Fitting a minibinder to a bacterial cyclic nucleotide-binding domain

A leucine stands out from the last helix of our target, a bacterial cyclic nucleotide-binding domain-containing protein, and the starting binder surrounds it with greasy side chains.

Target: MGQERDLLRETDIFRNLTEDQIRKILKISRQVTFAEGEVIMREGEDGDTLYIILEGTVEVVKSLVRGDMDEEENRKNKVFTRLDASGHAVFGEIALLETMQRTATIKTVTKCRFYEIKKDDFLNLAETDHELGFRILLNLARIVSARLRKANEDTIKLTTALSIILRES

Starting binder, 87 residues: GFEEDKKRIIRLLREFAKFVPPKVRKLFSRVIKKIQEIKDEKDLPKFLRIIRKLLKAFEALSDTPDLGYNFIKQQLIDFMKEVLANN

Backbone model:
Amino acid sequence: MGQERDLLRETDIFRNLTEDQIRKILKISRQVTFAEGEVIMREGEDGDTLYIILEGTVEVVKSLVRGDMDEEENRKNKVFTRLDASGHAVFGEIALLETMQRTATIKTVTKCRFYEIKKDDFLNLAETDHELGFRILLNLARIVSARLRKANEDTIKLTTALSIILRES
Amino acid sequence: GFEEDKKRIIRLLREFAKFVPPKVRKLFSRVIKKIQEIKDEKDLPKFLRIIRKLLKAFEALSDTPDLGYNFIKQQLIDFMKEVLANN
Repeated sequence: MGQERDLLRETDIFRNLTEDQIRKILKISRQVTFAEGEVIMREGEDGDTLYIILEGTVEVVKSLVRGDMDEEENRKNKVFTRLDASGHAVFGEIALLETMQRTATIKTVTKCRFYEIKKDDFLNLAETDHELGFRILLNLARIVSARLRKANEDTIKLTTALSIILRES
Repeated sequence: GFEEDKKRIIRLLREFAKFVPPKVRKLFSRVIKKIQEIKDEKDLPKFLRIIRKLLKAFEALSDTPDLGYNFIKQQLIDFMKEVLANN
């Protein structure tokens, strides 16, 4: 299964890991299979697990209206998109550091396979292999730093555009 | 029609505003109010001018790893393009 090791190497959080370090990540990983139509994550639930798609297609759903709507009304307000293994989709990489609420629901469209990595298993591994822990944490810090920079730039873009709209009659 | 388009854009803007800092969220609330105050279809050109400016801004935003953020952003872009194309 060298293809699955190659997939991990192409994932941003696992960049520049040695072959031995990749094997250690695989050892704390669990392959999980979901049938078509199963919910992997629910919006609003706490999550401490990273998922990497190995096979299949998922649908990402976001509720547009909060509250106590019945299923038919919720269906009218949902937003959908699809992700698959060819895009090397990873969900919840920040969950390796801290438990966070999921911001969308993920549901399988086909039978799917994932690698599943739990936060505590990663942290335990990082405590026993400091070089591996350092590499992954450095990768995450770089990802978070880039996200912060882009978020600040986007905040300025939004503020500017919204202010222009508000100034005009 | 116009009222349905207005309702949907407001709904999407409210969802997107959940992902932005409080200062920006306040600006979204004020823009939403401005859109709500366009009650007459005769004022469609005003509505479309707002949509055009919003679309330009949203198209300039980066994707993030937050799947909810990216999808609401893209839904806003797609719907605003649809509104402009139909008018």

That leucine is the target's L158. The site runs along its helix and onto neighbouring strands carrying V60, V79 and L83. Every structure and binding outcome here is a computer prediction, not a measurement. Each round edits the binder's baseline, the best design so far.

Round 1. With S62->H, P65->E and F71->Y, is the binder predicted to become less sticky toward the target?

Prediction: No, stickier. In the binder's loop, H62 keeps serine's backbone hydrogen bond to target D154, adds another to that residue and reaches E153. E65 forms a salt bridge with target R147, which proline could only lean on. On helix 4, Y71 trades packing against target V60 and T81 for contact with V79 and a hydrogen bond to its backbone. The new polar pairings plausibly help, but no edit can claim the gain alone. All three enter the baseline.

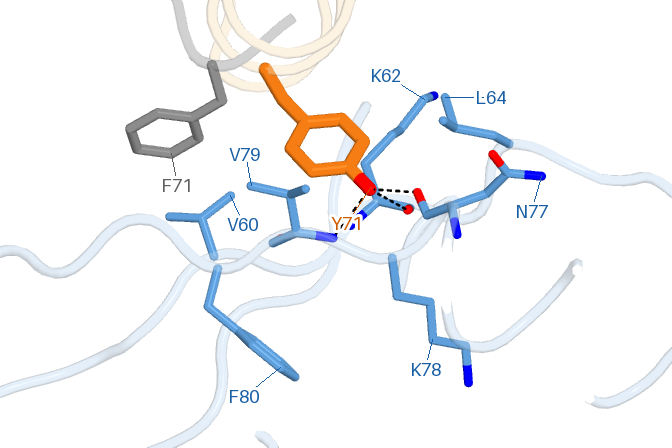
F71->Y near target V60, V79 and F80, with the old side chain gray, the new one orange and target residues blue. Each close-up shows one of several predicted models, with close polar atoms joined by dashes; only those that persist from model to model count as bonds in the text.

Round 2. How would R11->F and K34->L change the modelled interaction?

Prediction: They likely wouldn't change it. On helix 1, R11 gives up a salt bridge with target E73, and phenylalanine settles against L64 and V65. On helix 2, K34 loses its hydrogen bonds to the backbone of target I165 and E168, while leucine touches S169. Packing may compensate for the lost bonds, or they may matter little. The baseline stays.

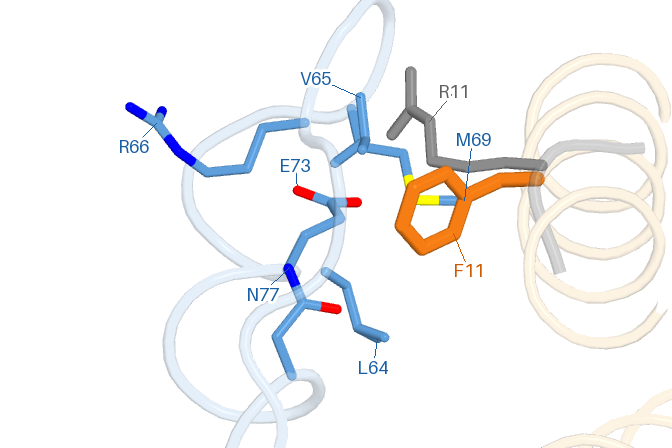
R11->F beside target L64, V65 and E73.

Round 3. Would R30->N, A57->L and L67->R be expected to mature affinity?

Prediction: No, affinity stays about flat. N30 rests on target L166 as arginine did. On helix 3, L57 reaches target K157, L158, A161 and L162, where alanine only grazed A161. R67 keeps leucine's contacts with target V60 and F91, swaps I106 for L83 and hydrogen-bonds to the V90 backbone. Arginine's long stem can pack while its tip finds a polar partner, which may be why this greasy patch accepts it. Elsewhere, binder F16 leaves target L158. Nothing is kept.

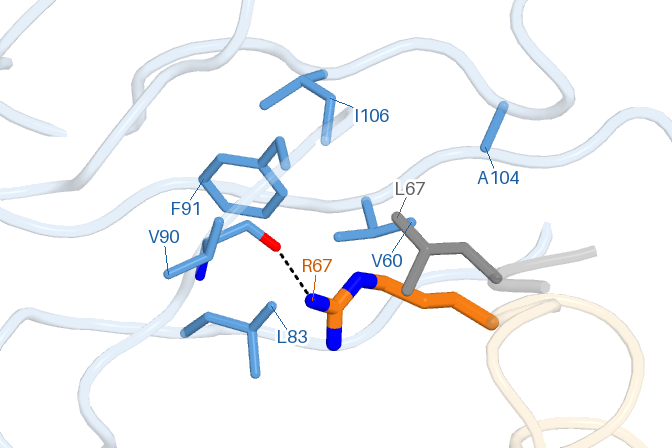
L67->R among target V60, L83, V90 and F91.

Round 4. Is predicted binding gained or reduced with R11->V, K34->R and Q75->S?

Prediction: Neither; it is essentially unchanged. V11 cannot bridge to target E73 and only brushes V65 and R66. R34 shifts the backbone hydrogen bonding to target L166 and also touches S169. On helix 4, the shorter S75 lets go of target V79. Neither the bridge at 11 nor the packing at 75 seems essential. The baseline holds.

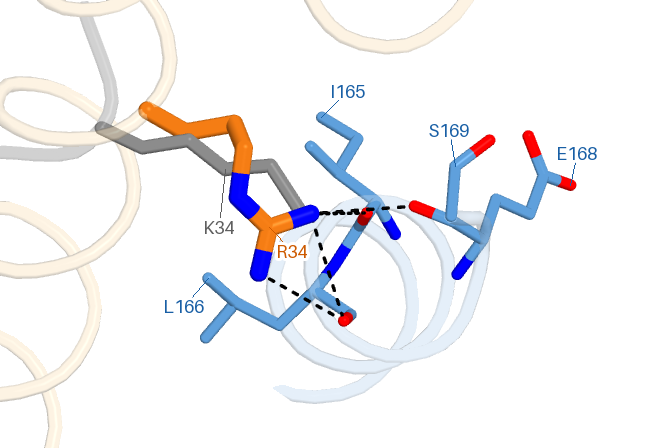
K34->R near target I165, L166, E168 and S169.

Round 5. Is modelled binding worse or better with R49->Y and Y71->A?

Prediction: Neither; about the same. Y49, on helix 3, packs against target E168 and hydrogen-bonds to it, whereas arginine barely reached S169. Meanwhile, binder K34 and K53 lose their polar links to E168. A71 gives up tyrosine's packing and hydrogen bond at target V79. Losing a whole ring without a net cost suggests that it is dispensable, though other changes could mask a loss. Neither edit is adopted.

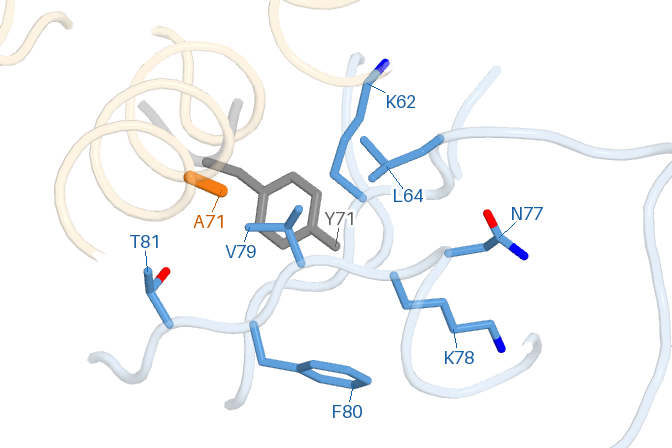
Y71->A facing target V79, F80 and T81.

Round 6. Is the variant with K53->R and A60->V predicted to be the better binder?

Prediction: No, comparable. On helix 3, R53 does what lysine did, lying along target I164 and I165 and forming a salt bridge with E168. Both side chains offer a long stem and a positive tip. V60 of the binder keeps alanine's packing and backbone hydrogen bond with target K157, a bond that needs no particular side chain. We keep the baseline.

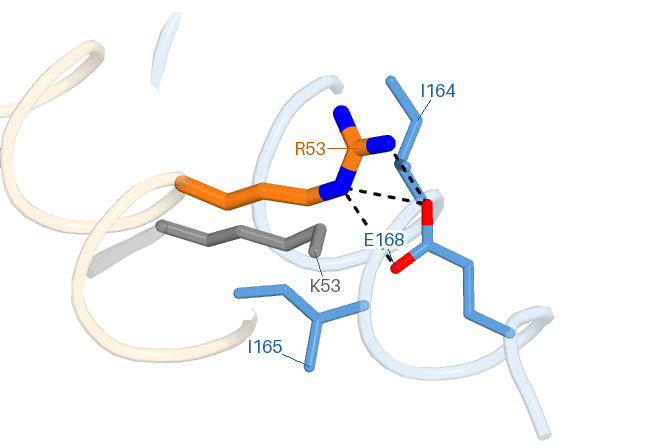
K53->R alongside target I164, I165 and E168.

Round 7. With V24->G, F58->L and Y71->L, should we expect a less sticky binder?

Prediction: No, about equally sticky. Glycine on helix 2 removes valine's packing on target L158, and L58 on helix 3 loses phenylalanine's faint touch there. L71 drops the hydrogen bond to target V79 but spreads across V60 to K62 and V79 to T81. Broader packing on the strands may offset thinner cover on the helix. These edits are set aside.

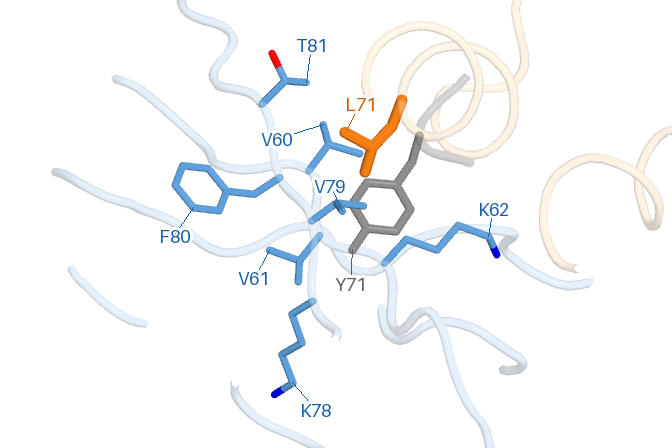
Y71->L against target V60, V61, K62, V79, F80 and T81.

Round 8. What would Y69->Q and Y71->I do to the computed interaction?

Prediction: Probably very little. On helix 4, Y69 only skims target D154, and glutamine finds no lasting partner. I71 packs on target V60, V79 and T81, with no hydroxyl to offer. Again, tyrosine's hydrogen bond at 71 looks optional. The baseline is unchanged.

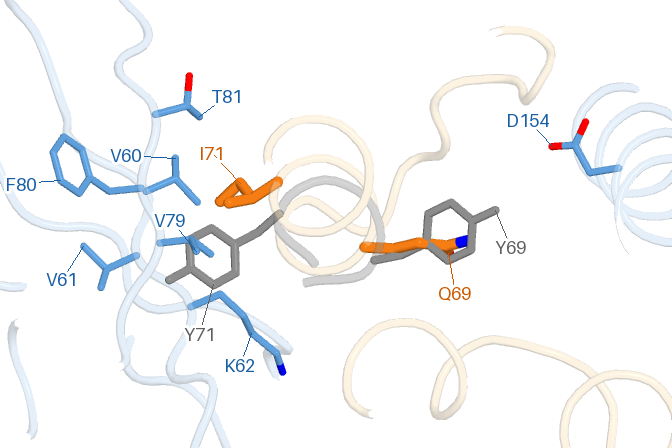
Y69->Q and Y71->I, with target V60, V79, T81 and D154.

Round 9. Do F58->W, L61->Y and Y71->H count as affinity-maturing in the model?

Prediction: No, they erode affinity severely. The variant has no reliable bound arrangement, so there are no new contacts to read. In the baseline, F58 grazes target L158, the loop residue L61 nestles against D154, K157 and L158, and Y71 bonds to V79. Since 71 has accepted quite different side chains, crowding near L158 by the larger residues at 58 and 61 is a reasonable guess, but histidine is not cleared. All three are discarded.

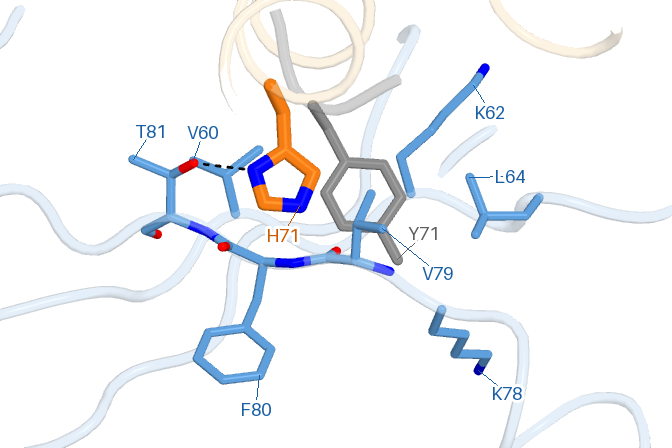
Position 71, site of Y71->H, near target V60, K62, V79 and F80.

Round 10. Do L27->Y and Y71->W bring a predicted gain or reduction in binding?

Prediction: Neither. Y27, on helix 2, covers target T159 and L162 just as leucine did. W71 keeps a hydrogen bond to the target's V79 backbone, which its ring NH can supply, and extends to K62 and L64. Both positions apparently have room for bulk without rewarding it. The baseline stands.

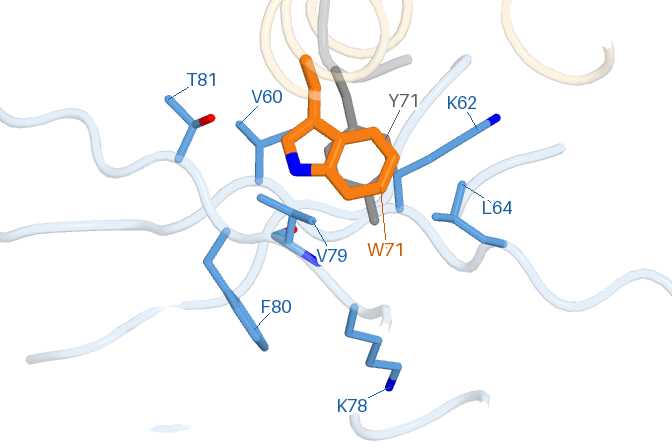
Y71->W beside target K62, L64 and V79.

Round 11. Is binding expected to be worse or better with E4->Q and L67->F?

Prediction: Better. Position 4, on helix 1, has no stable target contact before or after. F67 retains target V60 and F91, leaves I106 and picks up F80 and L83. A broad aromatic ring suits this hydrophobic patch and is the likelier cause, although removing the charge at 4 is not tested separately. Both edits join the baseline.

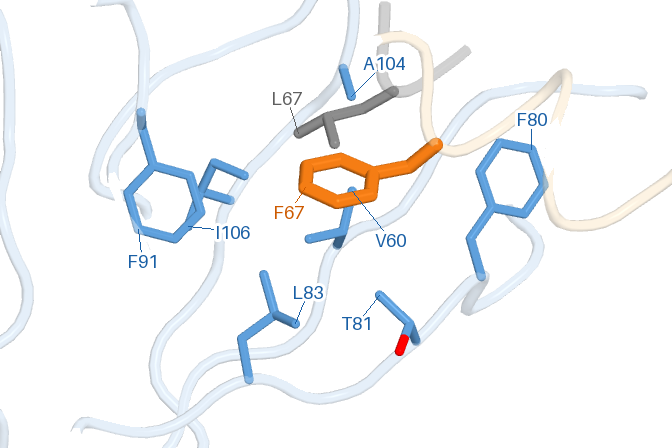
L67->F among target V60, F80, L83 and F91.

Round 12. Is the I72->Y variant predicted to bind better?

Prediction: Yes, better. In the current baseline, I72 on helix 4 has no consistent target contact. Tyrosine reaches target K78, plausibly laying its ring along the lysine's hydrocarbon stem. Binder Y71 now also meets K78, while H62 and Y69 gain hydrogen bonds to target E153 and D154, respectively. This lone edit earns the credit, though part of its effect may come through its neighbours. It is carried forward.

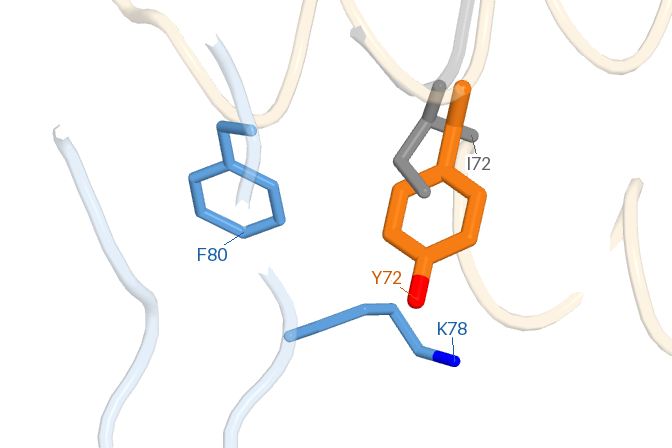
I72->Y next to target K78 and F80.

Round 13. With K34->L, F58->L and E65->P, does the modelled binder lose stickiness?

Prediction: No, it is about as sticky. L34 again exchanges bonds to the target backbone for contact with S169, and L58 withdraws from target L158. P65 still rests against target R147, but the salt bridge is gone. That bridge therefore looks less important than round 1 might suggest. The baseline remains.

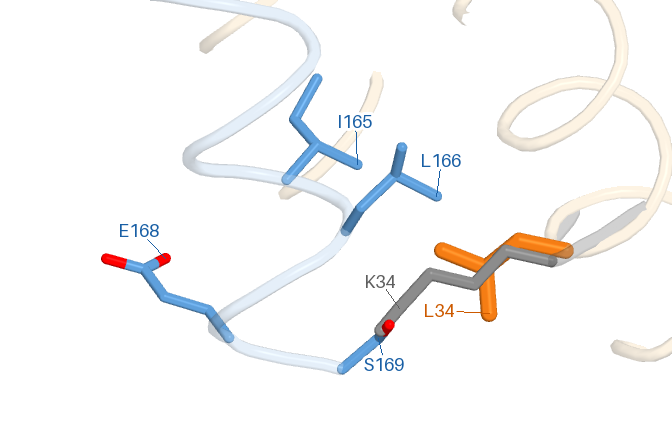
K34->L near target I165, E168 and S169.

Round 14. How would L54->N alter the predicted interaction?

Prediction: It likely wouldn't. On helix 3, L54 packs against target I165, while the polar asparagine scarcely reaches L162 and I165. Binder K34 also loses its bond to I165, and F58 its contact with L158. The contacts do not explain why these losses cost so little. Leucine stays.

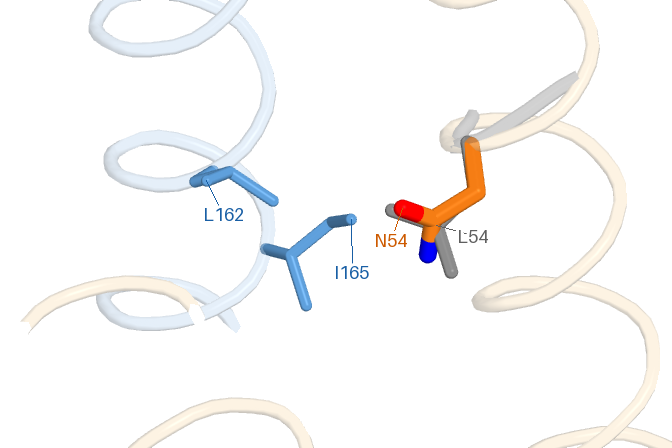
L54->N facing target L162 and I165.

Round 15. Would P21->L and E65->D mature the computed affinity?

Prediction: No, it stays roughly level. Position 21, in the loop after helix 1, only brushes target T155 with either side chain. D65 is shorter than glutamate but preserves both the packing and the salt bridge with target R147, so either acid seems to fit. Neither edit is kept.

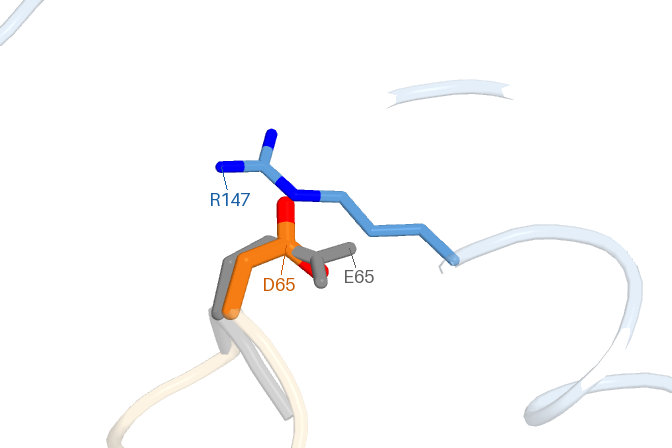
E65->D beside target R147.

The best design is the baseline from round 12, carrying E4->Q, S62->H, P65->E, L67->F, F71->Y and I72->Y. It is predicted to bind far better than the start, with a confidently modelled interface.

Final binder: GFEQDKKRIIRLLREFAKFVPPKVRKLFSRVIKKIQEIKDEKDLPKFLRIIRKLLKAFEALHDTEDFGYNYYKQQLIDFMKEVLANN

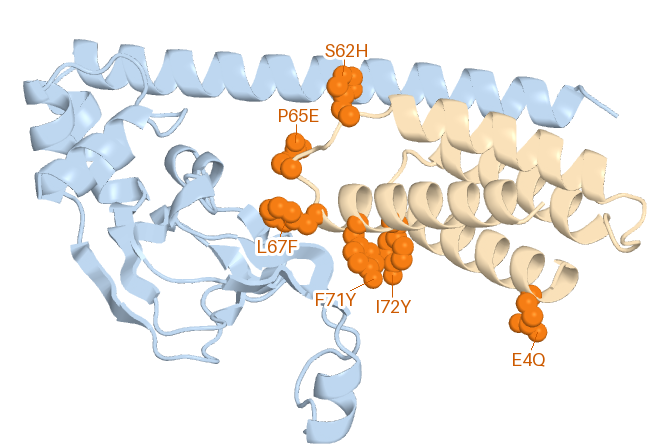
The final complex, with the target pale blue, the binder pale orange and side chains that differ from the start as orange spheres.

What does this target want? Along its last helix, the predictions favor hydrophobic cover for L158, L162 and I165, supplied by binder F16, L27, F28, V31, I50 and L61. Most of these are never edited, so their importance is inferred from contacts. Toward the polar end of that helix, the favored loop has histidine at 62, hydrogen-bonding to target E153 and D154. An acid at 65 pairs with target R147, and lysine or arginine at 53 with E168, though neither bridge appears essential.

On the target's strands, the predictions favor aromatic residues from helix 4: phenylalanine at 67 against V60, F80 and L83, and tyrosine at 72 against K78, the only gain traced to a single edit. Position 71 is permissive, and the changes tried at 11 and 34 bring no predicted benefit. The combination to avoid is tryptophan at 58, tyrosine at 61 and histidine at 71, with added bulk beside target L158 the suspected, but unproven, problem.